The target is a tautomerase from Deinococcus, possibly a single domain of it.

Target sequence: MANIKIYGHKAFLDSSKEVLSEAIHKAVVVALQYPLDKKFHRFLPLEEGYFIHPEDRSEKYLDIEIHMFEGRTESTKRALIEQLFTQLEQVGVTRQNVEVILIETPKVNWGIRGKNGADLALNYKVEV

Starting nanobody, numbered sequentially along the chain: EVQLVESGGGLVQAGGSLRLSCVASGIIVESHILAWYRQPPGNERDWVATIGKKSKIYADSVKGRFTVSRDNAKNTLYLQMNSLEPEDTATYYCWDLQTRIWGQGTLVTVSS

Backbone model:
């Protein structure tokens, strides 16, 4: 399970969210062997003056939070972060403008489609 | 087989305009995310613009001067370049995100 929040400047997100969503999803698919059809993206646009960051970031700055199940290896998490940098760079967002946090939570702390996350039968690998 | 073929490059004076074309085969341009890159002489490839179905993103150096678009009937991507400057001199490439295929490039030379 990967629920993704993408914070950015409203003007940039308004013009680019489709492209950003595809780049981010490609990174998740490649790094986590994640199903192509399980895209859960939330774009959170911040108005001018409400997204404060150092001046060495531009109007394309993104803050990305990925909520996921516990159980991925360190190497898989490192690969996910690197894929995010790579895929976003290929569509015009420099590595300098990307910050990512991975937020792992035990399956029992998830409620999904009326079931506890610990009780789900999954069609993809979590422990990779 | 996926192929991307650029054309429309040439010599132009500063302040002039050119339109580059990228004809695609083996993919449907409408459903792909495509980009223009350029490689100035002796330098690495730089990103120029990206186009998706509903989105367009531009490098700061070309914003307001360049426009990316597509013609779905001709399966072709365009780059309209206006107000050209000598620093726009480069080989221009189109690129497909999904297949990671590059075109062969088309040379643009902007004389001062």
């Amino acid at each position: 399970m990967a629920n993704i929040k993408i914070y950015g400047h409203k003007a940039f997100l308004d013009s680019s969210k489709e492209v950003l969503s595809e780049a981010i999803h490609k990174a998740v698919v490649v790094a986590l062997q994640y199903p192509l059809d399980k895209k859960f993206h939330r774009f959170l646009p911040l108005e001018e003056g409400y997204f404060i960051h150092p001046e060495d970031r531009s109007e394309k700055y993104l803050d990305i939070e990925i909520h996921m199940f516990e159980g991925r290896t360190e190497s898989t998490k490192r690969a996910l972060i690197e894929q995010l940098f790579t895929q976003l760079e290929q569509v015009g967002v420099t590595r300098q403008n990307v910050e990512v946090i991975l937020i792992e939570t035990p399956k029992v702390n998830w409620g999904i489609r009326g079931k506890n996350g610990a009780d789900l039968a999954l069609n993809y690998k979590v422990e990779v | 087989e996926v192929q991307l073929v650029e054309s429309g490059g040439g010599l132009v004076q500063a302040g002039g305009s050119l339109r580059l074309s990228c004809v695609a085969s083996g993919i449907i341009v409408e459903s792909h995310i495509l980009a223009w890159y350029r490689q100035p002489p002796g330098n690495e490839r730089d990103w120029v613009a990206t186009i998706g179905k509903k989105s367009k993103i531009y490098a700061d150096s070309v914003k307001g001067r360049f426009t990316v678009s597509r013609d779905n009937a001709k399966n072709t991507l365009y780059l309209q370049m206006n107000s050209l400057e000598p620093e726009d001199t480069a080989t221009y490439y189109c690129w497909d995100l999904q297949t990671r295929i590059w075109g062969q490039g088309t040379l643009v030379t902007v004389s001062s």

All structures here are computer models, and every effect on binding is predicted from those models rather than measured.

The first mutant is Tyr58Leu, in the binder's CDR2, where the backbone of Tyr58 hydrogen bonds to target Lys60. The replacement is predicted to be tolerated. Leucine keeps the same bond, which suggests that this contact does not need the aromatic ring. The starting sequence remains the working design.

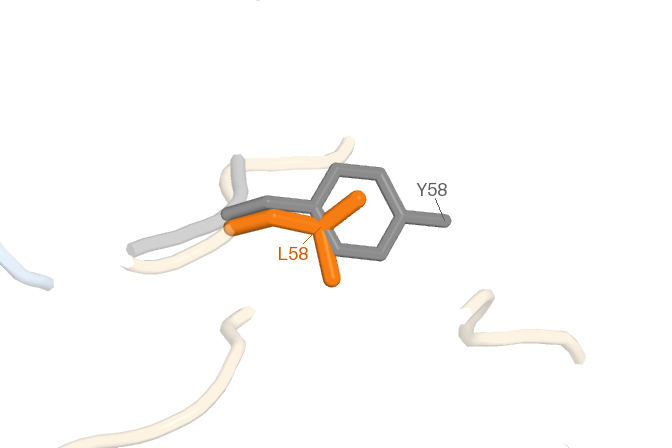
Tyr58Leu, with the old side chain in gray and the new one in orange; target residues, blue in the close-ups, are too distant to be drawn here. Throughout, dashed lines are the polar contacts of just the one model drawn; the text counts only contacts that most of the models share.

Ile57Asp changes the adjacent CDR2 residue, which rests against target Phe12, Ser16 and Val19. Computed binding goes down sharply, and the model no longer places the binder reliably. A carboxylate is probably costly to bury against this largely nonpolar patch, so Ile57 stays.

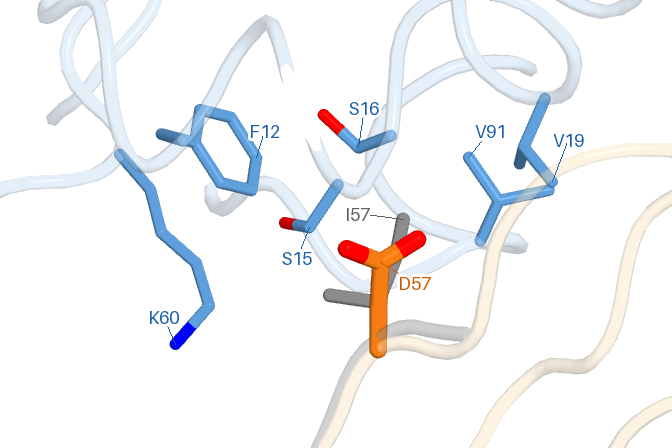
Ile57Asp laid onto the earlier pose, with target Phe12, Ser16, Val19 and Lys60.

The next mutant combines Ser55Pro and Arg100Lys. Ser55, in CDR2, lies against target Ser16 and Val19 and hydrogen bonds to Glu18 through both backbone and side chain. Arg100, in CDR3, sits near the like charge of target Lys26. The pair is predicted to be severely damaging, with no dependable binding arrangement, and is dropped. Proline has neither a backbone NH nor a hydroxyl to offer Glu18, making it the likelier cause, although the two effects are not separated.

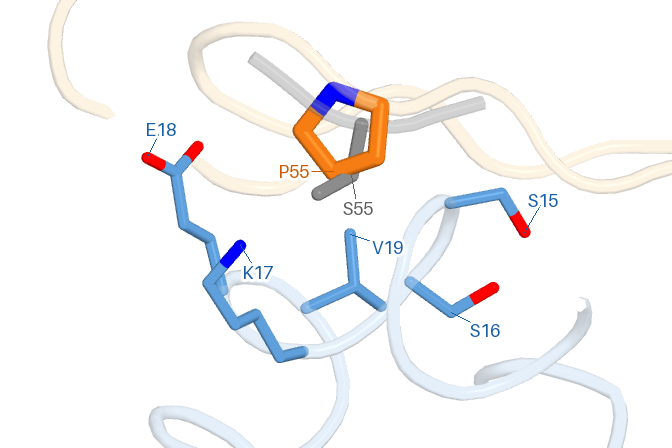
Ser55Pro beside the target stretch from Ser15 to Val19.

Leu97Asn and Thr99Ser come together in CDR3. Leu97 touches target Val91, while Thr99 has no consistent partner. Predicted binding is stronger, and this mutant becomes the working design. Asn97 gives up the Val91 contact and forms a backbone hydrogen bond to target Lys26, while Ser99 still makes no lasting contact. The new bond may help, but neither replacement can be credited alone.

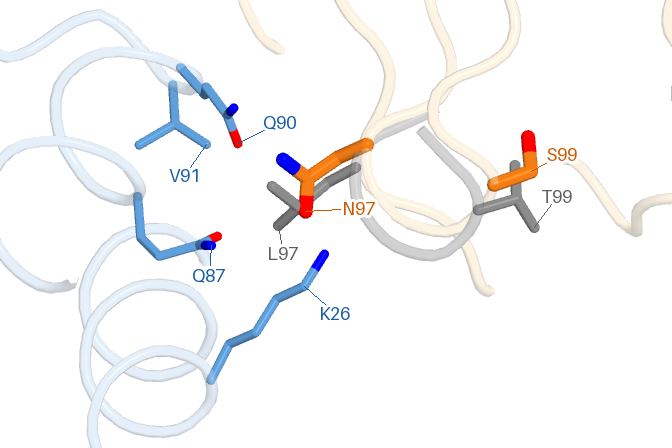
Leu97Asn and Thr99Ser, with target Lys26, Gln87, Gln90 and Val91.

Lys56Ile alters a CDR2 residue whose main chain hydrogen bonds to the main chain of target Ser15. Computed binding goes down, and Lys56 is retained. Ile56 only grazes Ser15 in this model, so loss of the bond may account for the drop, though isoleucine has the backbone groups needed to form it.

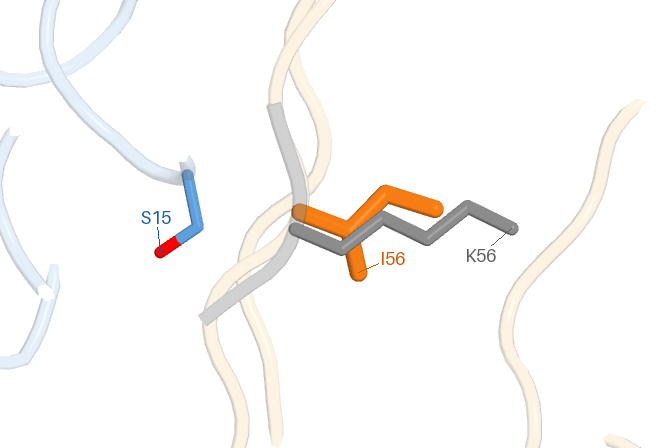
Lys56Ile next to target Ser15.

Gly52Leu adds a side chain at a CDR2 position that hardly reaches target Glu18 and Val19. Predicted binding is about the same. Leu52 settles against Glu18, Val19 and Glu22, and binder Lys53 and Ser55 gain packing on Glu18. Binder Ile33 trades Val19 for Val91, Trp47 loses target Lys60, and Lys53 loses its backbone bond to Glu18. The gains and losses appear to cancel, and the working design keeps glycine.

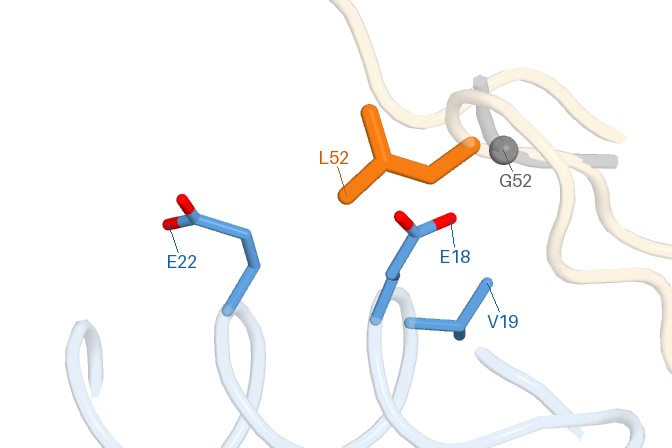
Gly52Leu, with target Glu18, Val19 and Glu22.

Arg100Gln returns to CDR3, where the arginine now hydrogen bonds to target Gln90 while still lying near Lys26. The replacement is predicted to be advantageous and joins the working design. Gln100 makes only glancing contact with either residue. Removing a positive charge from beside Lys26 seems to be worth more than the lost hydrogen bond.

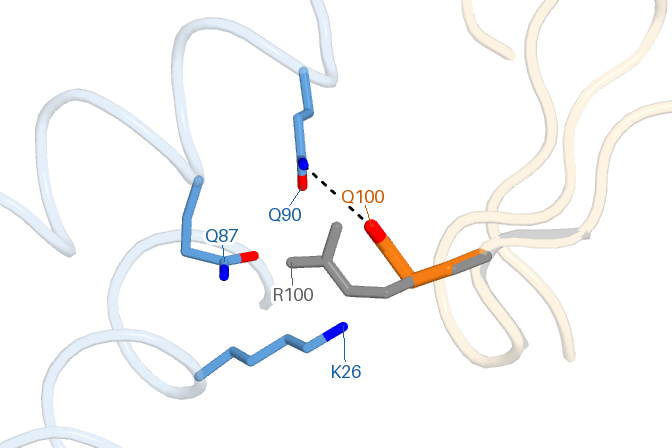
Arg100Gln, with target Lys26, Gln87 and Gln90.

Lys54Trp with Lys56Leu replaces two CDR2 residues that bond through their backbones, to target Glu18 and Ser15 respectively. Computed binding is essentially unchanged, and the pair is not carried forward. Both bonds survive, and Trp54 adds packing against Glu18. These positions seem to contribute mainly through the main chain, which leaves latitude in the side chains.

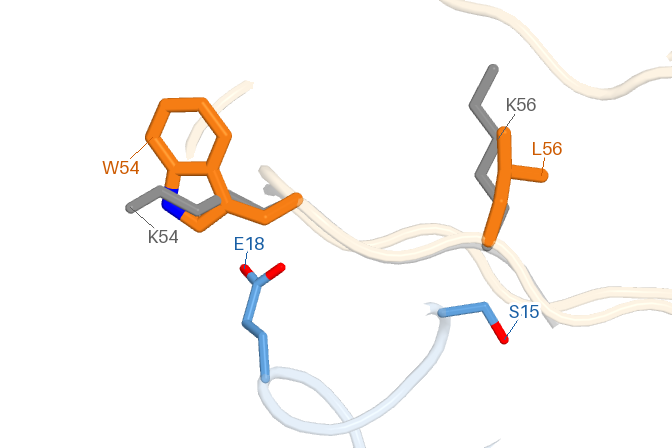
Lys54Trp and Lys56Leu, with target Ser15 and Glu18.

Another mutant pairs Ile33Thr with Gly52Glu. Ile33, in CDR1, leans on target Val19 and Glu22, and Gly52 just brushes Glu18 and Val19. Predicted binding is far weaker, the binder's placement becomes uncertain, and both replacements are discarded. Threonine offers Val19 less nonpolar surface, and glutamate would bring a negative charge close to Glu18 and Glu22. Either or both could be responsible.

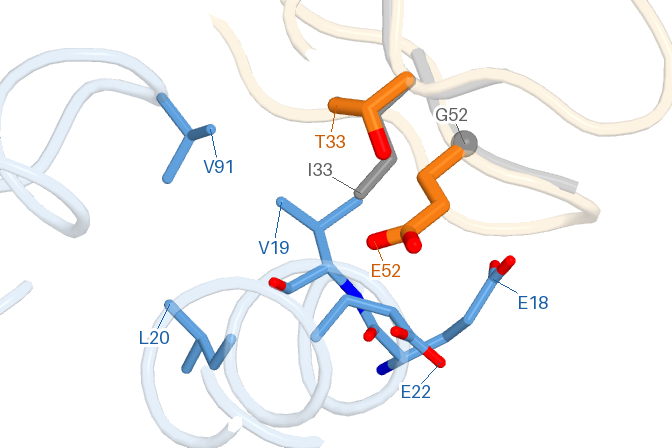
Ile33Thr and Gly52Glu laid onto the earlier pose, with target Glu18, Val19, Glu22 and Val91.

Lys56Ile is tried again, now with Gln100 in the working design and Lys56 still bonded backbone to backbone with target Ser15. This time it is predicted to be tolerated, and Ile56 keeps the bond. Both results fit the idea that the bond matters more than the side chain, though the contacts do not explain why it survives in only one background. Lys56 stays.

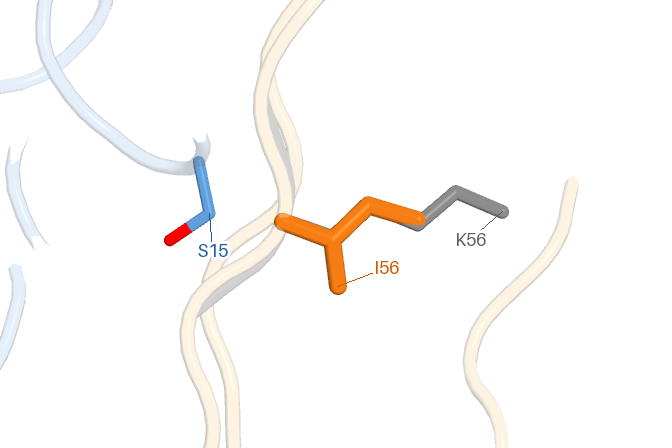
Lys56Ile in the Gln100 background, beside target Ser15.

Lys56Phe and Ile57Arg change that same Ser15 partner along with the isoleucine, which here contacts target Ser16 and Val19. Computed binding falls steeply and no convincing complex emerges, so the working design is unchanged. Position 56 has accepted other nonpolar residues, so suspicion falls on the long, charged arginine at 57, though this mutant does not isolate it.

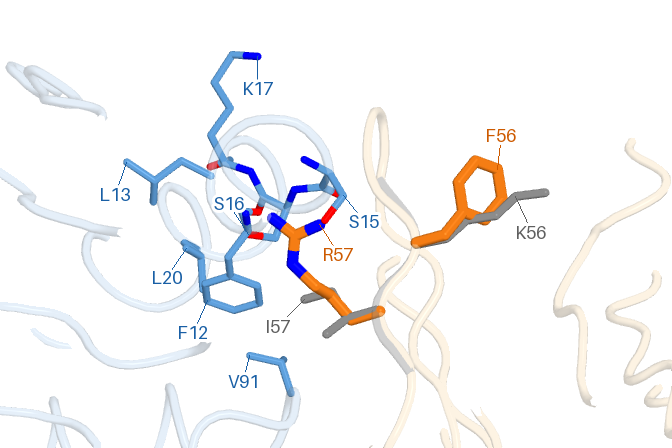
Lys56Phe and Ile57Arg laid onto the earlier pose, with target Phe12, Ser15, Ser16 and Val91.

Next come Gly52Ile and Tyr58Asn, at the glycine that skirts target Glu18 and Val19 and the tyrosine whose backbone bonds to Lys60. The combination is predicted to be highly damaging, leaves the binding geometry unresolved, and is set aside. Leucine was tolerated at each position separately. Isoleucine branches closer to the backbone and may crowd the loop at 52, but the polar asparagine at 58 could also be the cause.

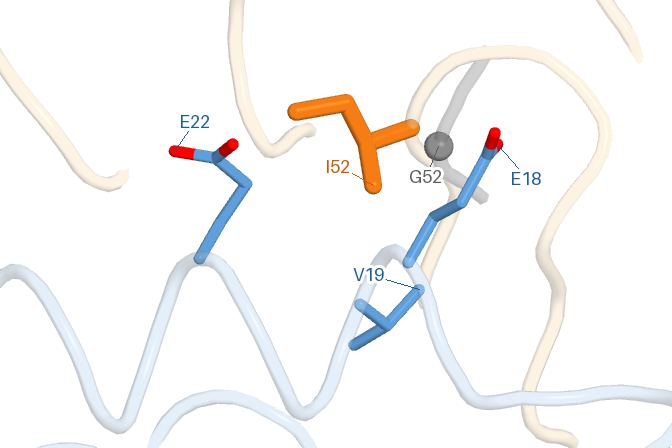
Gly52Ile, with target Glu18, Val19 and Glu22.

Asn97Phe revisits the CDR3 residue whose backbone bonds to target Lys26. Computed binding goes up, and Phe97 enters the working design. The hydrogen bond gives way to packing against target Glu22, Ala23, Lys26 and Val91. The ring probably suits the nonpolar surface formed by Ala23, Val91 and the carbon stems of the two charged residues, reaching more of it than the original leucine did.

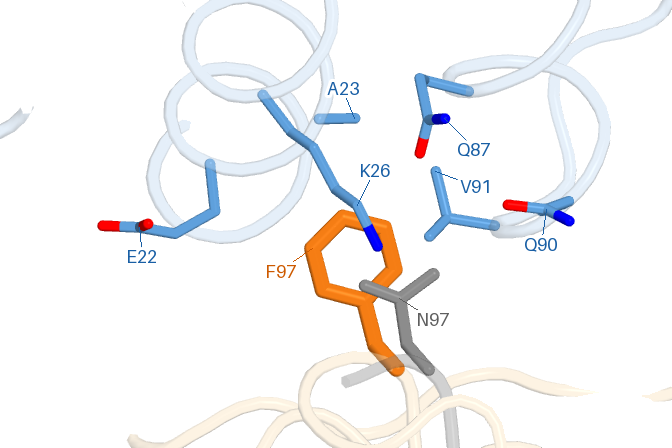
Asn97Phe, with target Glu22, Ala23, Lys26 and Val91.

Ile57Gly removes a side chain that now touches target Phe12, Ser16, Val19 and Lys60. Predicted binding is much weaker, with no trustworthy placement of the binder, and isoleucine is kept. Glycine adds no charge, so this result, together with the aspartate and arginine mutants, suggests that the site needs to be filled by a nonpolar side chain.

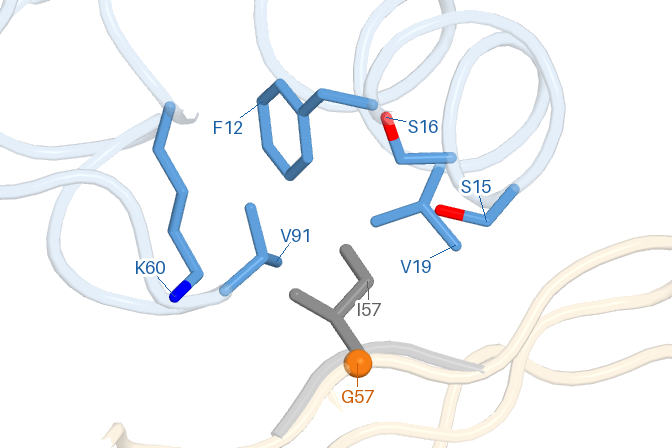
Ile57Gly laid onto the earlier pose, with target Phe12, Ser16, Val19 and Lys60.

Gly52Asn is a single replacement at the glycine on the fringe of target Glu18 and Val19. It is predicted to be strongly damaging and is not adopted. Asn52 contacts Val19 and binder Lys54 gains packing on Glu18, but Lys53 and Lys54 both lose their backbone bonds to that glutamate. A side chain at 52 seems to disturb the loop's hold on Glu18. Leucine may have compensated with broader packing, which asparagine lacks.

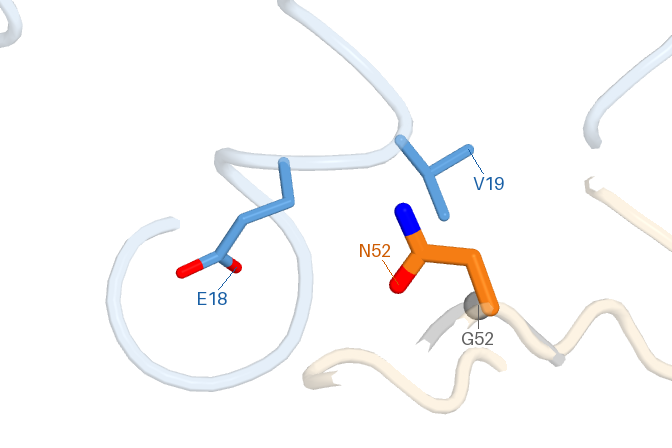
Gly52Asn, with target Glu18 and Val19.

Phe97Pro exchanges the ring lying across target Glu22, Ala23, Lys26 and Val91. Computed binding drops substantially, so Phe97 remains. Pro97 makes a backbone hydrogen bond to Lys26, as asparagine did, but the ring's packing is gone and binder Ile57 loses touch with target Phe12. That bond is apparently a poor substitute for covering the patch, and proline may also constrain CDR3 unfavorably.

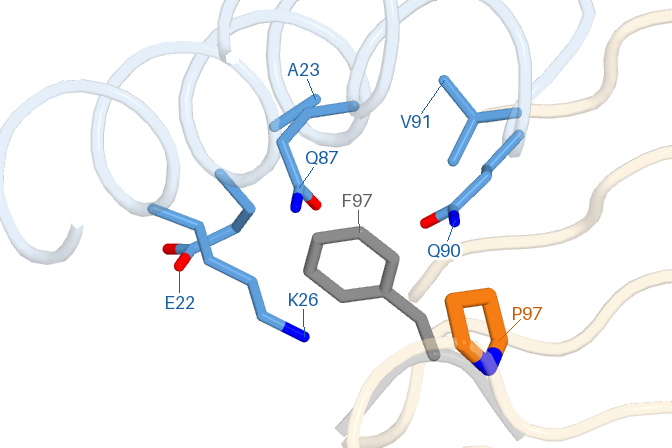
Phe97Pro, with target Glu22, Ala23, Lys26 and Val91.

Lys53Arg and Lys54Arg alter two CDR2 residues whose backbones bond to target Glu18. The effect on predicted binding is neutral. Both arginines keep those bonds and the positive charge, which again fits an interaction made by the main chain. The working design retains its lysines.

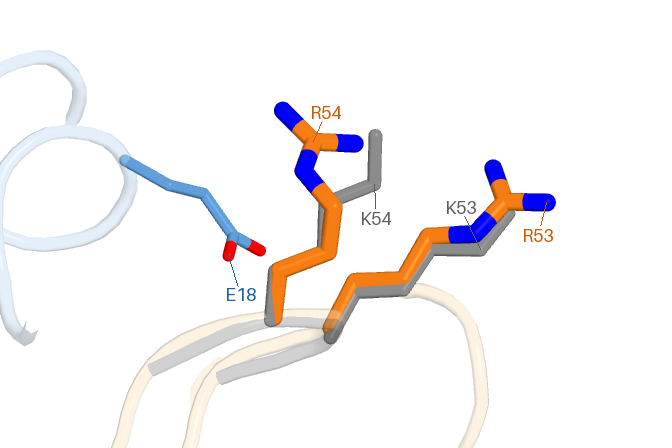
Lys53Arg and Lys54Arg near target Glu18.

Ser55Tyr enlarges the CDR2 serine, which touches target Ser16, hydrogen bonds to the backbone of Ser15, and engages Glu18 through both backbone and side chain. Predicted binding is far weaker, the model finds no reliable fit, and Ser55 stays. Tyrosine's hydroxyl sits at the far end of a bulky ring and probably cannot reproduce serine's short-range bonds. The earlier proline mutant also lacked this small polar side chain.

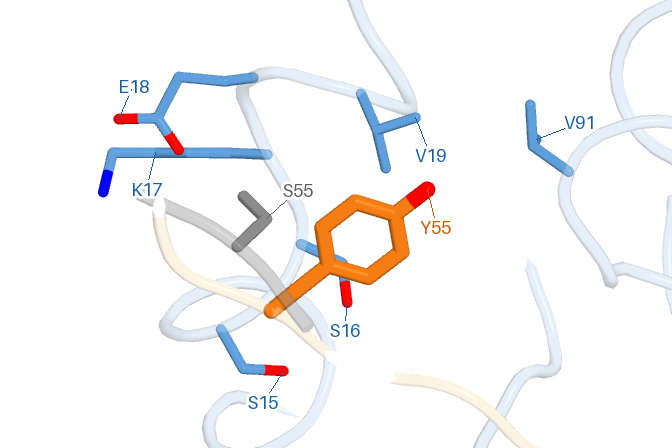
Ser55Tyr, with target Ser15, Ser16, Glu18 and Val19.

The best design overall carries Leu97Phe, Thr99Ser and Arg100Gln relative to the start. Its predicted binding is far stronger, and its interface is modelled with confidence.

Final sequence: EVQLVESGGGLVQAGGSLRLSCVASGIIVESHILAWYRQPPGNERDWVATIGKKSKIYADSVKGRFTVSRDNAKNTLYLQMNSLEPEDTATYYCWDFQSQIWGQGTLVTVSS

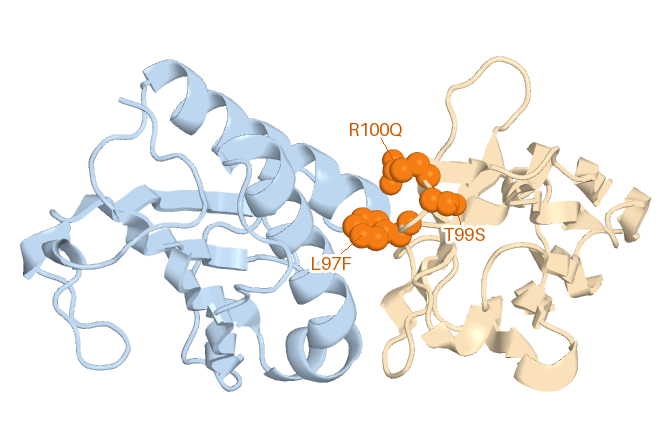
The final complex, with the target in pale blue, the binder in pale orange and the side chains that differ from the start as orange spheres.

On this target, the predictions favor nonpolar packing at two sites. Binder position 57 wants a side chain like isoleucine against target Phe12, Ser16 and Val19, and position 97 does best with phenylalanine across Glu22, Ala23, Lys26 and Val91. Near target Lys26, neutral glutamine is favored over arginine at binder position 100. Ser99 has no demonstrated benefit of its own.

The predictions also favor preserving the CDR2 hydrogen bonds to target Glu18 and Ser15, with a small serine at 55 and glycine at 52, where leucine was the only alternative tolerated. Binder positions 53, 54, 56 and 58 bond through their backbones and accept some variation, provided those bonds hold. Binder Ile33 and the framework-side contacts of Tyr37 and Trp47, along with Thr50, Asp60 and Trp95, complete the modelled interface at target Val19, Glu22, Lys60 and Gln90 to Gly92, but none was tested alone. The changes to avoid are charge or loss of bulk at 57, proline at 97, tyrosine and probably proline at 55, asparagine and possibly glutamate or isoleucine at 52, and positive charge beside target Lys26.